# Designing a Binder for a Hemerythrin Family Protein: Chemistry at a Lysine-Rich Helical Face

The target is a hemerythrin family protein from Clostridium, and the binder is a small helical protein. The complexes are modeled and the binding outcomes are predicted from those models; nothing here is measured.

The site poses a mixed chemical problem. Greasy side chains sit among lysines and aspartates, so a binder must cover oily surface while giving the charges acceptable neighbors.

Target sequence: MFKWKKEYETGITIIDEQHKELFKIGNESYDLLRNDLILDKYDKVVAILNKLLDYCEYHFSTEEEYLLNIGYKKFLSHKVQHDDFIKKIKKADIERIDHNQDGYLMEVLEFFMEWISGHILATDMDYVKYQRSLA

Starting design: DRVRVFRRFAGESSPAVRRAFEALTRLAEDVEDDDVFEALEELARAAARATDEELAIDILATILYALQNGLDVSRLSEPQIEESVRRYESQ

In silico complex, binder last:
Amino acid sequence: MFKWKKEYETGITIIDEQHKELFKIGNESYDLLRNDLILDKYDKVVAILNKLLDYCEYHFSTEEEYLLNIGYKKFLSHKVQHDDFIKKIKKADIERIDHNQDGYLMEVLEFFMEWISGHILATDMDYVKYQRSLA
Amino acid sequence: DRVRVFRRFAGESSPAVRRAFEALTRLAEDVEDDDVFEALEELARAAARATDEELAIDILATILYALQNGLDVSRLSEPQIEESVRRYESQ
Repeated sequence: MFKWKKEYETGITIIDEQHKELFKIGNESYDLLRNDLILDKYDKVVAILNKLLDYCEYHFSTEEEYLLNIGYKKFLSHKVQHDDFIKKIKKADIERIDHNQDGYLMEVLEFFMEWISGHILATDMDYVKYQRSLA
Repeated sequence: DRVRVFRRFAGESSPAVRRAFEALTRLAEDVEDDDVFEALEELARAAARATDEELAIDILATILYALQNGLDVSRLSEPQIEESVRRYESQ
């Protein structure tokens, strides 16, 4: 289970809401992967992981528009970090024959959520610091 | 000379920004895809409009990173970068 922590809070309502939604969808995938009572769950988990990726792209677009609107100096480098991550996740293609198992899907999910958590704490907090300096 | 515009931006820049443009110029010489090259030229022009040296260097370094790592530089919106420069420098 991917635990929401107080230090993830940016104080920017729409960003915090979307970060929490990412954790909600990620935990839906986690809960399904751990449910031994569901047969043939591979395709169901892939569907939820695609939902997570789609929401992540939506969130990145919202965040990038926000950064552009506040004139954040590192807007481009932040956007490139988003694009690089999306490329990496899309390369974790379930079409790899020998990795077409629930264990692989759990590894992809853990990578995804660890990246999100680290990105929030390290990179997102830089623009929060900038945003607070605009006061 | 395909990269003449990049060399012009370098020549019009301070020493630190010039070095970043010169690095971009060398990578641009090897770009064969015309759409990618046009995107690079537009992005470089947006960086050249920045008067803040750290901002210009950050933009150019990010373009270099994306190109060197196989990211699609045409996904980087030139109007968004120009808007970012305008908003940052107006503060």

In the starting model, the binder's helix 4, helix 5 and the loop between them do most of the work. Binder D52 and E54 form salt bridges with target K73. Binder T62, L76 and I81 lie against target L76, while binder Q80 and S84 rest on target F75. Each trial below changes the working design, meaning the best one so far.

## Trial 1: E54D and A61Q

Problem: Binder E54, early in helix 4, forms a salt bridge with target K73. A61, farther along, has no steady target contact. What happens with E to D at position 54 and A to Q at position 61?

Solution: The pair ranks better, and both substitutions carry forward. Yet D54 only grazes K73, perhaps because its side chain is shorter, and Q61 still finds no steady partner. Binder Y65 gains contact with target D84. The contacts don't clearly explain the gain, and the two substitutions aren't separated.

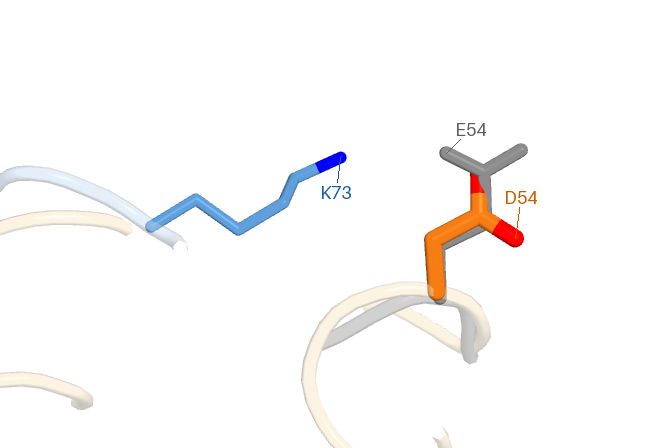
Close-up of E54D, with the old side chain in gray, the new one in orange and target K73 in blue. Only one of the repeated predictions is pictured each time, with dashes for its possible hydrogen bonds; some don't hold up in repeat predictions, and the text doesn't count them.

## Trial 2: D52E and L55M

Problem: Binder D52, in the loop before helix 4, pairs with target K73, and L55 lies against the same lysine. Can D to E at position 52 and L to M at position 55 keep that hold?

Solution: No; the variant ranks far worse, and the working design stands. E52 keeps its negative charge but loses the salt bridge, and M55 has only slight contact with K73. The likely problem is a weakened grip on this lysine, though the blame can't be divided.

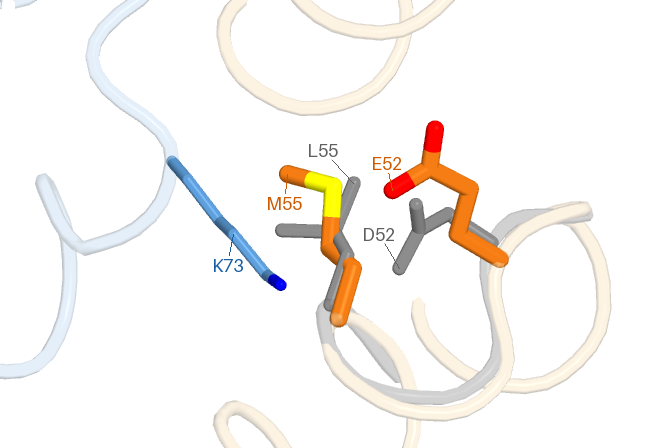
Close-up of D52E and L55M beside target K73.

## Trial 3: L71E

Problem: Binder L71, in the loop between helices 4 and 5, rests against target D84 and K87. Would L to E at position 71 exploit the lysine?

Solution: It ranks far worse and is dropped. The model settles on no trustworthy placement, so any new contacts are unknown. As the only substitution, L71E carries the blame; a plausible reason is that a charged side chain replaces a greasy one, with an aspartate nearby.

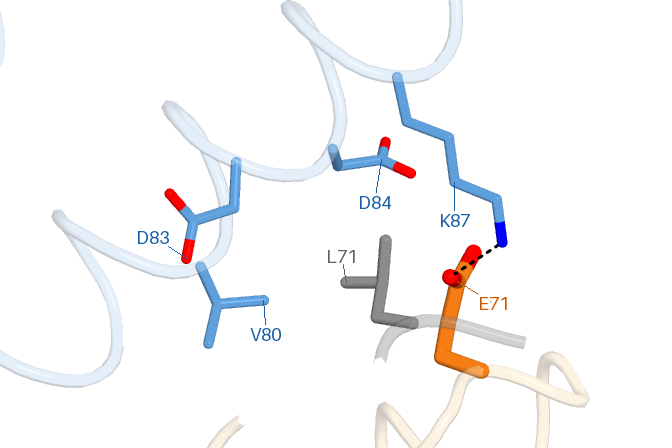
Close-up of L71E with target V80, D83, D84 and K87.

## Trial 4: D58W and L71R

Problem: Binder D58, in helix 4, sits against target K74. What if it goes from D to W, while position 71 goes from L to R, a charge opposite to that of target D84?

Solution: The pair ranks far worse, and the working design is kept. Again the modeled pose is unreliable. W58 gives up a negative charge beside a lysine, and R71 puts a positive charge where L71 met K87 as well as D84. Either could hurt; the trial can't say which does.

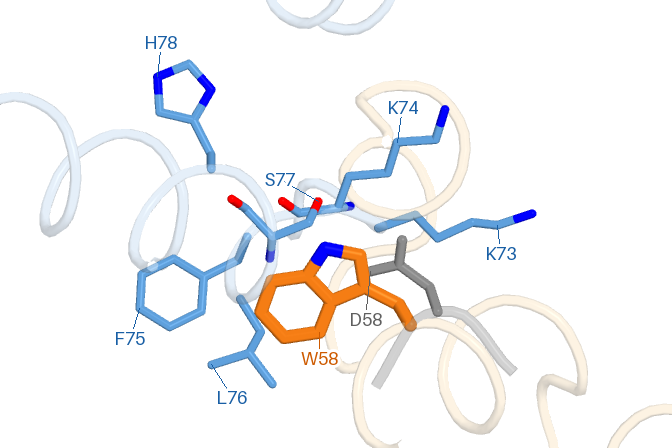
Close-up of D58W laid onto the earlier design's pose, with target K73, K74, F75, L76, S77 and H78.

## Trial 5: D54Q and L55A

Problem: Binder D54 now makes only slight contact with target K73, while L55 lies firmly against it. How much is lost with D to Q at position 54 and L to A at position 55?

Solution: A great deal, by prediction: the variant ranks far worse and isn't adopted. No dependable pose emerges. Q54 lacks the negative charge and A55 is much smaller, so together they probably offer K73 less, but their effects remain tangled.

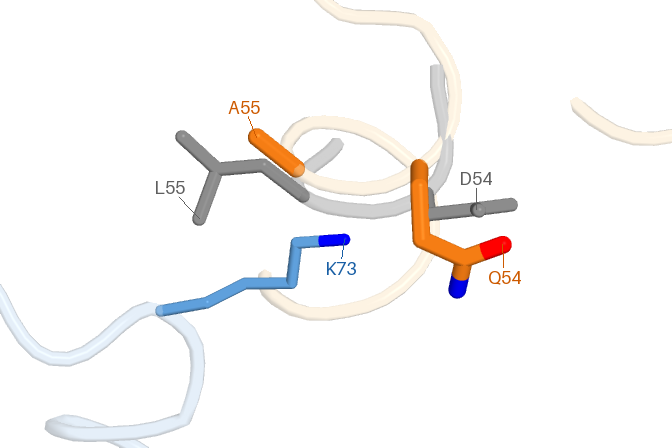
Close-up of L55A and D54Q laid onto the earlier design's pose, beside target K73.

## Trial 6: T62V and Q91F

Problem: Binder T62, in helix 4, touches target L76, S77 and V80. Q91, at the chain's end, hydrogen-bonds to target Y130. Do greasier side chains help, with T to V at position 62 and Q to F at position 91?

Solution: They rank far worse together, so neither is kept. The model gives no placement to rely on. F91 cannot make a side-chain hydrogen bond as Q91 could, which may be part of the cost; the share due to V62 is unknown.

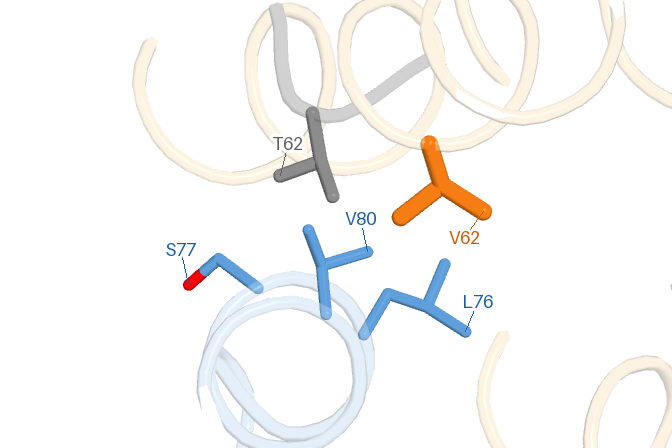
Close-up of T62V with target L76, S77 and V80.

## Trial 7: S84M and Y88R

Problem: On helix 5, binder S84 rests on target F75, and Y88 both hydrogen-bonds to and lies against target K73. What follows from S to M at position 84 and Y to R at position 88?

Solution: The variant ranks far worse, leaving the working design unchanged. Its pose is uncertain. R88 would bring positive charge to a place where Y88 met a lysine, a likely source of repulsion. M84 can't be judged separately.

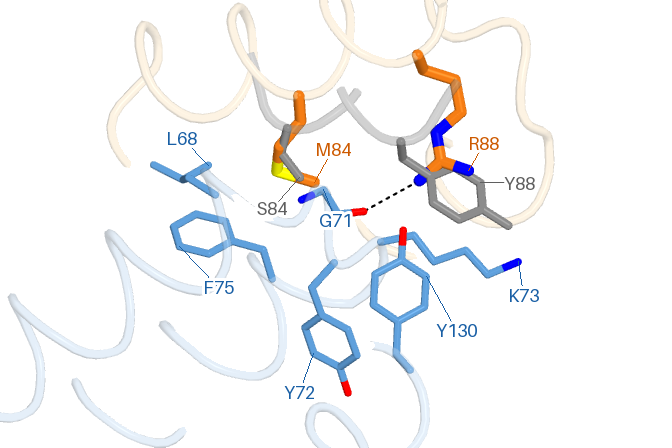
Close-up of S84M and Y88R with target L68, G71, Y72, K73, F75 and Y130.

## Trial 8: T62A and L76F

Problem: Binder T62 touches target L76, S77 and V80, and binder L76, in the loop before helix 5, touches target L76 and V80. What do T to A at position 62 and L to F at position 76 do?

Solution: This pair ranks better, and both join the working design. A62 keeps L76 and S77 but lets go of V80. F76 keeps both of its partners and adds target K79, which fits its larger aromatic surface. Binder L71 also reaches target D83, while the D52 salt bridge with K73 and the I59 contact with L76 disappear. The gain belongs to the pair.

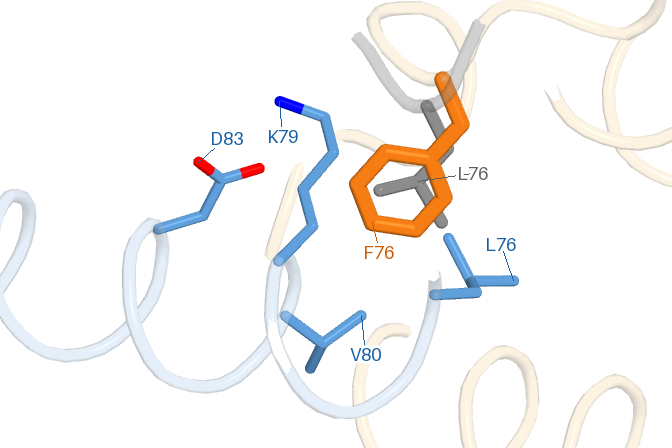
Close-up of L76F with target L76, K79, V80 and D83.

## Trial 9: P79A

Problem: Binder P79, near the start of helix 5, has no steady target contact. Can P to A at position 79 still matter?

Solution: It ranks better and carries forward. A79 doesn't touch the target steadily either, so the contacts offer no explanation. One inference is that alanine suits a helix better than rigid proline, helping the binder hold its own shape.

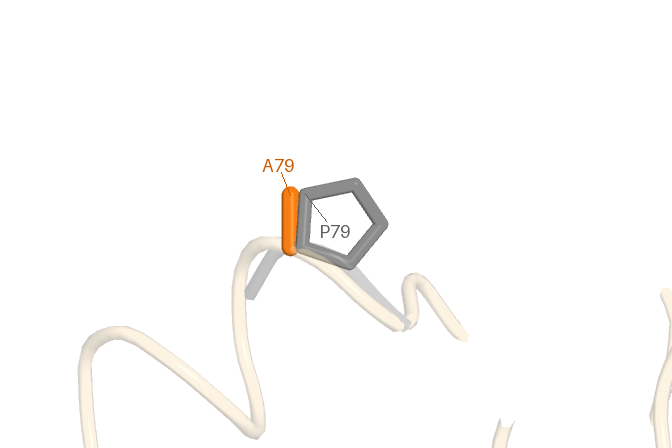
Close-up of P79A, where no target residue is close enough to be drawn.

## Trial 10: E83Q

Problem: Binder E83, on helix 5, lies against target L68, a greasy residue. Does its charge matter? E to Q at position 83 removes it with little change in size.

Solution: The variant ranks level with the working design, which therefore stays, with E83. Q83 still covers L68, and binder R87 gains a hydrogen bond to target N69. The charge seems to matter little here, as a greasy neighbor would suggest.

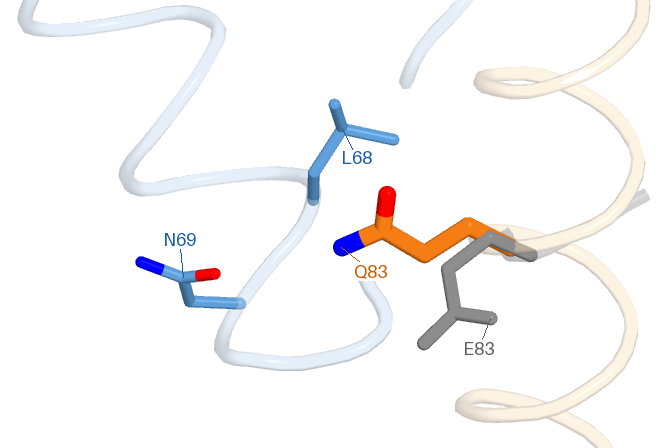
Close-up of E83Q with target L68 and N69.

## Trial 11: A44G and F76V

Problem: Binder A44, in helix 3, has no steady target contact, whereas F76 covers target L76, K79 and V80. What if position 44 goes from A to G and position 76 from F to V?

Solution: The pair ranks far worse and is set aside, with no trustworthy pose. V76 is greasy but smaller than F76, so it probably covers less. Glycine can also loosen a helix, so A44G may share the blame.

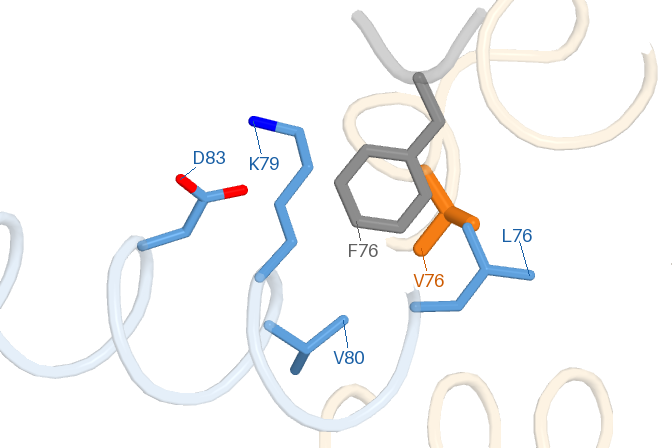
Close-up of F76V with target L76, K79, V80 and D83.

## Trial 12: L55I and G70L

Problem: Binder L55 lies against target K73, and G70, in the loop after helix 4, hydrogen-bonds to target K87 through its backbone. Are L to I at position 55 and G to L at position 70 tolerated?

Solution: Not together: they rank far worse, and the working design remains. The placement is unreliable. Leucine restricts the backbone more than glycine does, which may disturb this loop, but position 55 changes too.

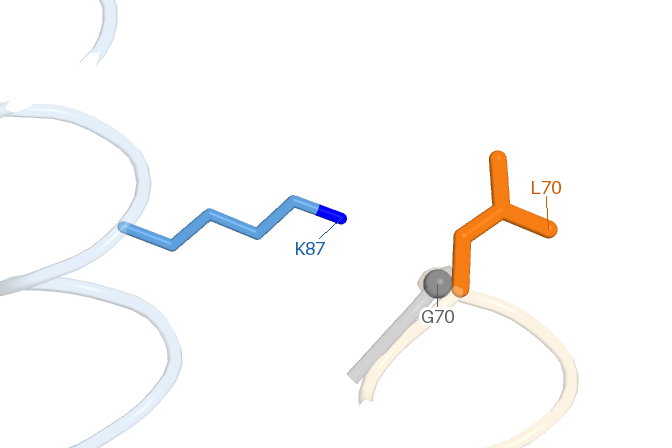
Close-up of G70L laid onto the earlier design's pose, beside target K87.

## Trial 13: R2H and D33S

Problem: Binder R2 and D33 lie in loops without steady target contacts. Are R to H at position 2 and D to S at position 33 therefore harmless?

Solution: Apparently not; the pair ranks far worse and is rejected. Neither new residue touches the target steadily. Elsewhere, binder D54 gains a salt bridge with target K73, while A66 loses its contact with V80. These shifts don't adequately explain so large a drop.

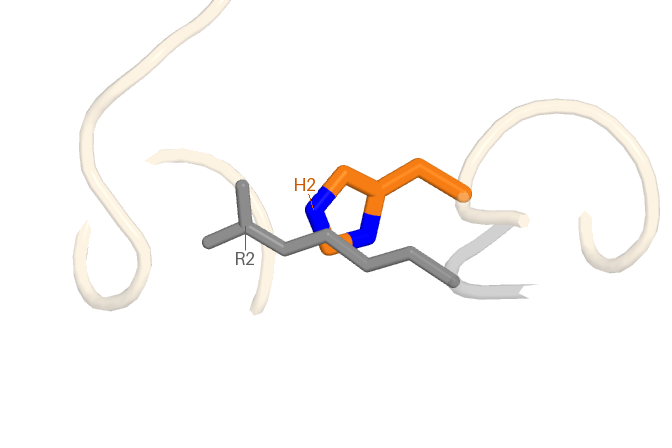
Close-up of R2H, where no target residue is close enough to be drawn.

## Trial 14: N69R and Y88S

Problem: Binder N69, at the end of helix 4, uses its backbone to hydrogen-bond to target K87. Y88 rests on target K73. Can N to R at position 69 gain a charge partner while Y to S at position 88 trims the aromatic ring?

Solution: R69 does pair with target D84 and keeps the backbone bond, yet the variant ranks far worse and isn't adopted. R69 also sits near the like charge of target K88, and small S88 merely brushes G71 and K73. Contacts from S84 to F75 and from Q91 to Y130 vanish too. The new salt bridge evidently doesn't make up for the combined losses.

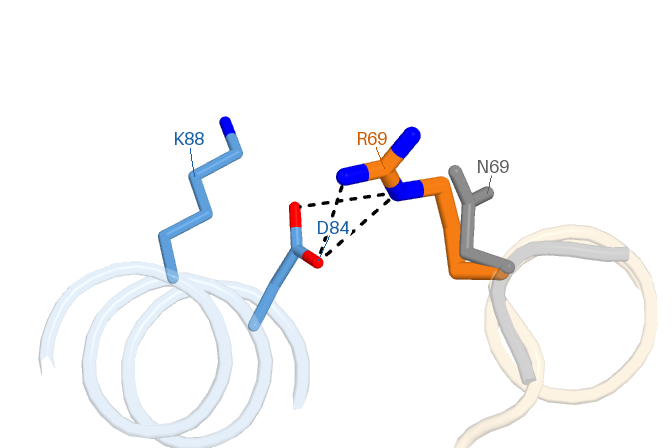
Close-up of N69R with target D84 and K88.

## Trial 15: A66G

Problem: Binder A66, in helix 4, lies against target V80. Does its single methyl group matter, if A becomes G at position 66?

Solution: It ranks far worse, so A66 stays. G66 hardly meets V80, and F76 loses K79, although D54 gains contact with K73. With one substitution, the cause is clear even if the mechanism isn't: probably lost greasy contact, a looser helix, or both.

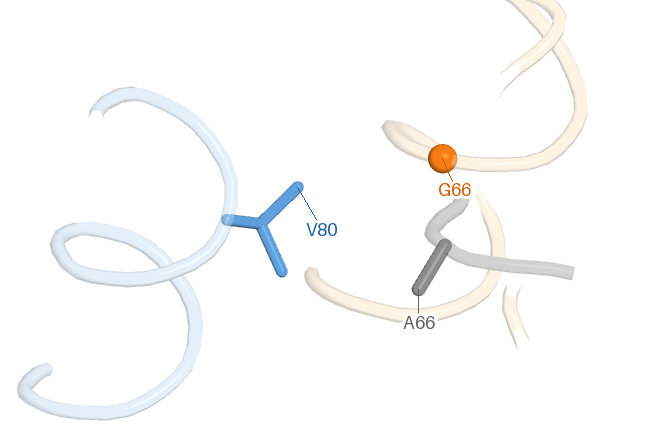
Close-up of A66G beside target V80.

## Trial 16: L55I

Problem: L to I at position 55 appeared earlier beside G70L. Is it acceptable alone, against target K73?

Solution: It ranks far worse and is dropped. I55 still covers K73, and D52 and D58 gain polar contacts, with K73 and the backbone of target L76. But A62 loses S77, A66 loses V80 and E83 loses L68. The different branching of isoleucine may shift the fit, costing contacts elsewhere.

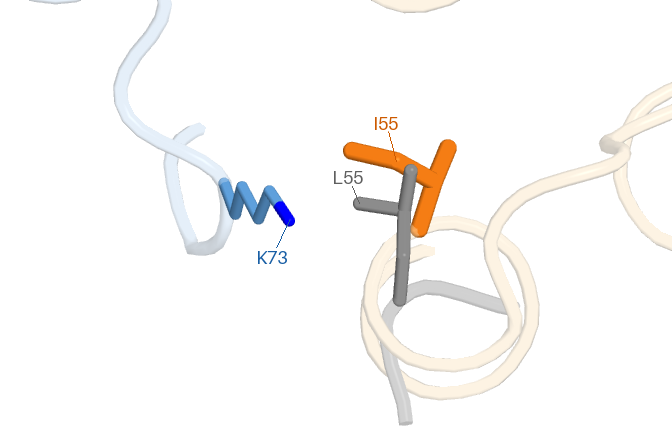
Close-up of L55I beside target K73.

## Trial 17: I63L and Q80I

Problem: Binder I63 makes slight contact with target L76, while Q80, on helix 5, covers target L68 and F75. Do I to L at position 63 and Q to I at position 80 improve this oily area?

Solution: They rank far worse, and the working design is retained. The pose shifts: L63 has no steady contact, and I80 just skims L76. D58 gains hydrogen bonds to the target's backbone, but L55 loses K73, A66 loses V80 and N69 loses K87. Added greasiness doesn't secure the oily patch here, and the two effects can't be split.

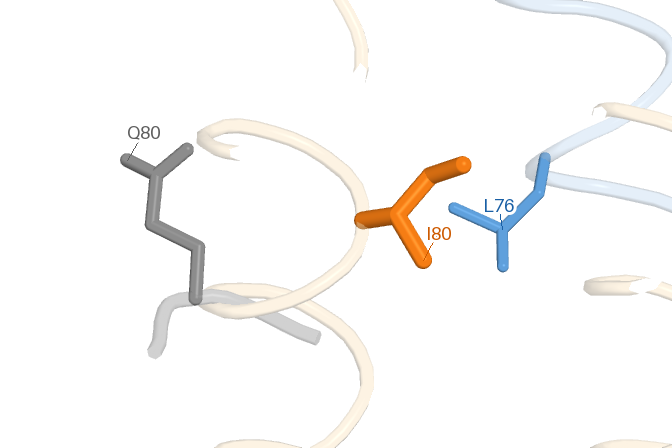
Close-up of Q80I beside target L76, with the old binder laid onto the new pose.

## The final design

The best design is the one reached with P79A. It carries E54D, A61Q, T62A, L76F and P79A, and is predicted to rank far better than the start.

Final design: DRVRVFRRFAGESSPAVRRAFEALTRLAEDVEDDDVFEALEELARAAARATDEDLAIDILQAILYALQNGLDVSRFSEAQIEESVRRYESQ

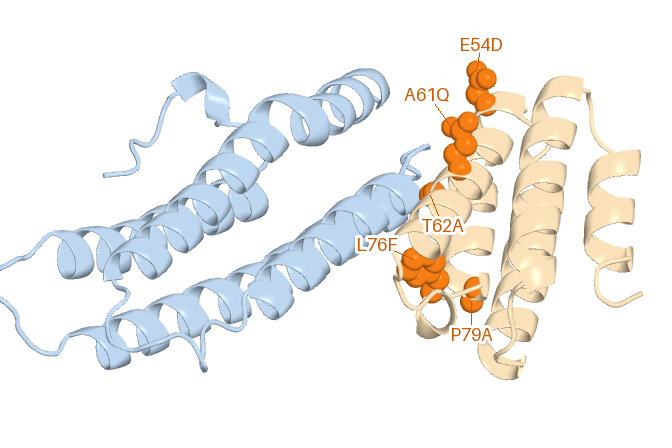
The whole final complex, with the target pale blue, the binder pale orange and the side chains that differ from the start shown as orange spheres.

## What this target wants from a binder

The predictions favor a close, mostly greasy fit along helix 4. Leucine is preferred at position 55, against target K73: methionine and alanine fail in company, and isoleucine fails alone. Alanine at position 66 suits target V80, and glycine there is costly. Alanine at position 62 is part of a winning pair.

In the connecting loop, keep a greasy residue at position 71, since glutamate fails alone and arginine fails alongside D58W. A large aromatic at position 76 looks favorable against target L76, K79 and V80, though each trial there includes a second substitution. Keeping G70 and N69 preserves their backbone hydrogen bonds to K87.

On helix 5, the safer choices are glutamine at position 80, facing L68 and F75, and tyrosine at position 88, facing K73. Position 83 accepts glutamate or glutamine. At the chain's end, Q91 offers polar contacts worth keeping.

Avoid adding positive charge near the lysines, and don't assume that a new salt bridge repays lost contacts. Nor are residues away from the interface free to change: P79A helps without touching the target, while R2H with D33S hurts.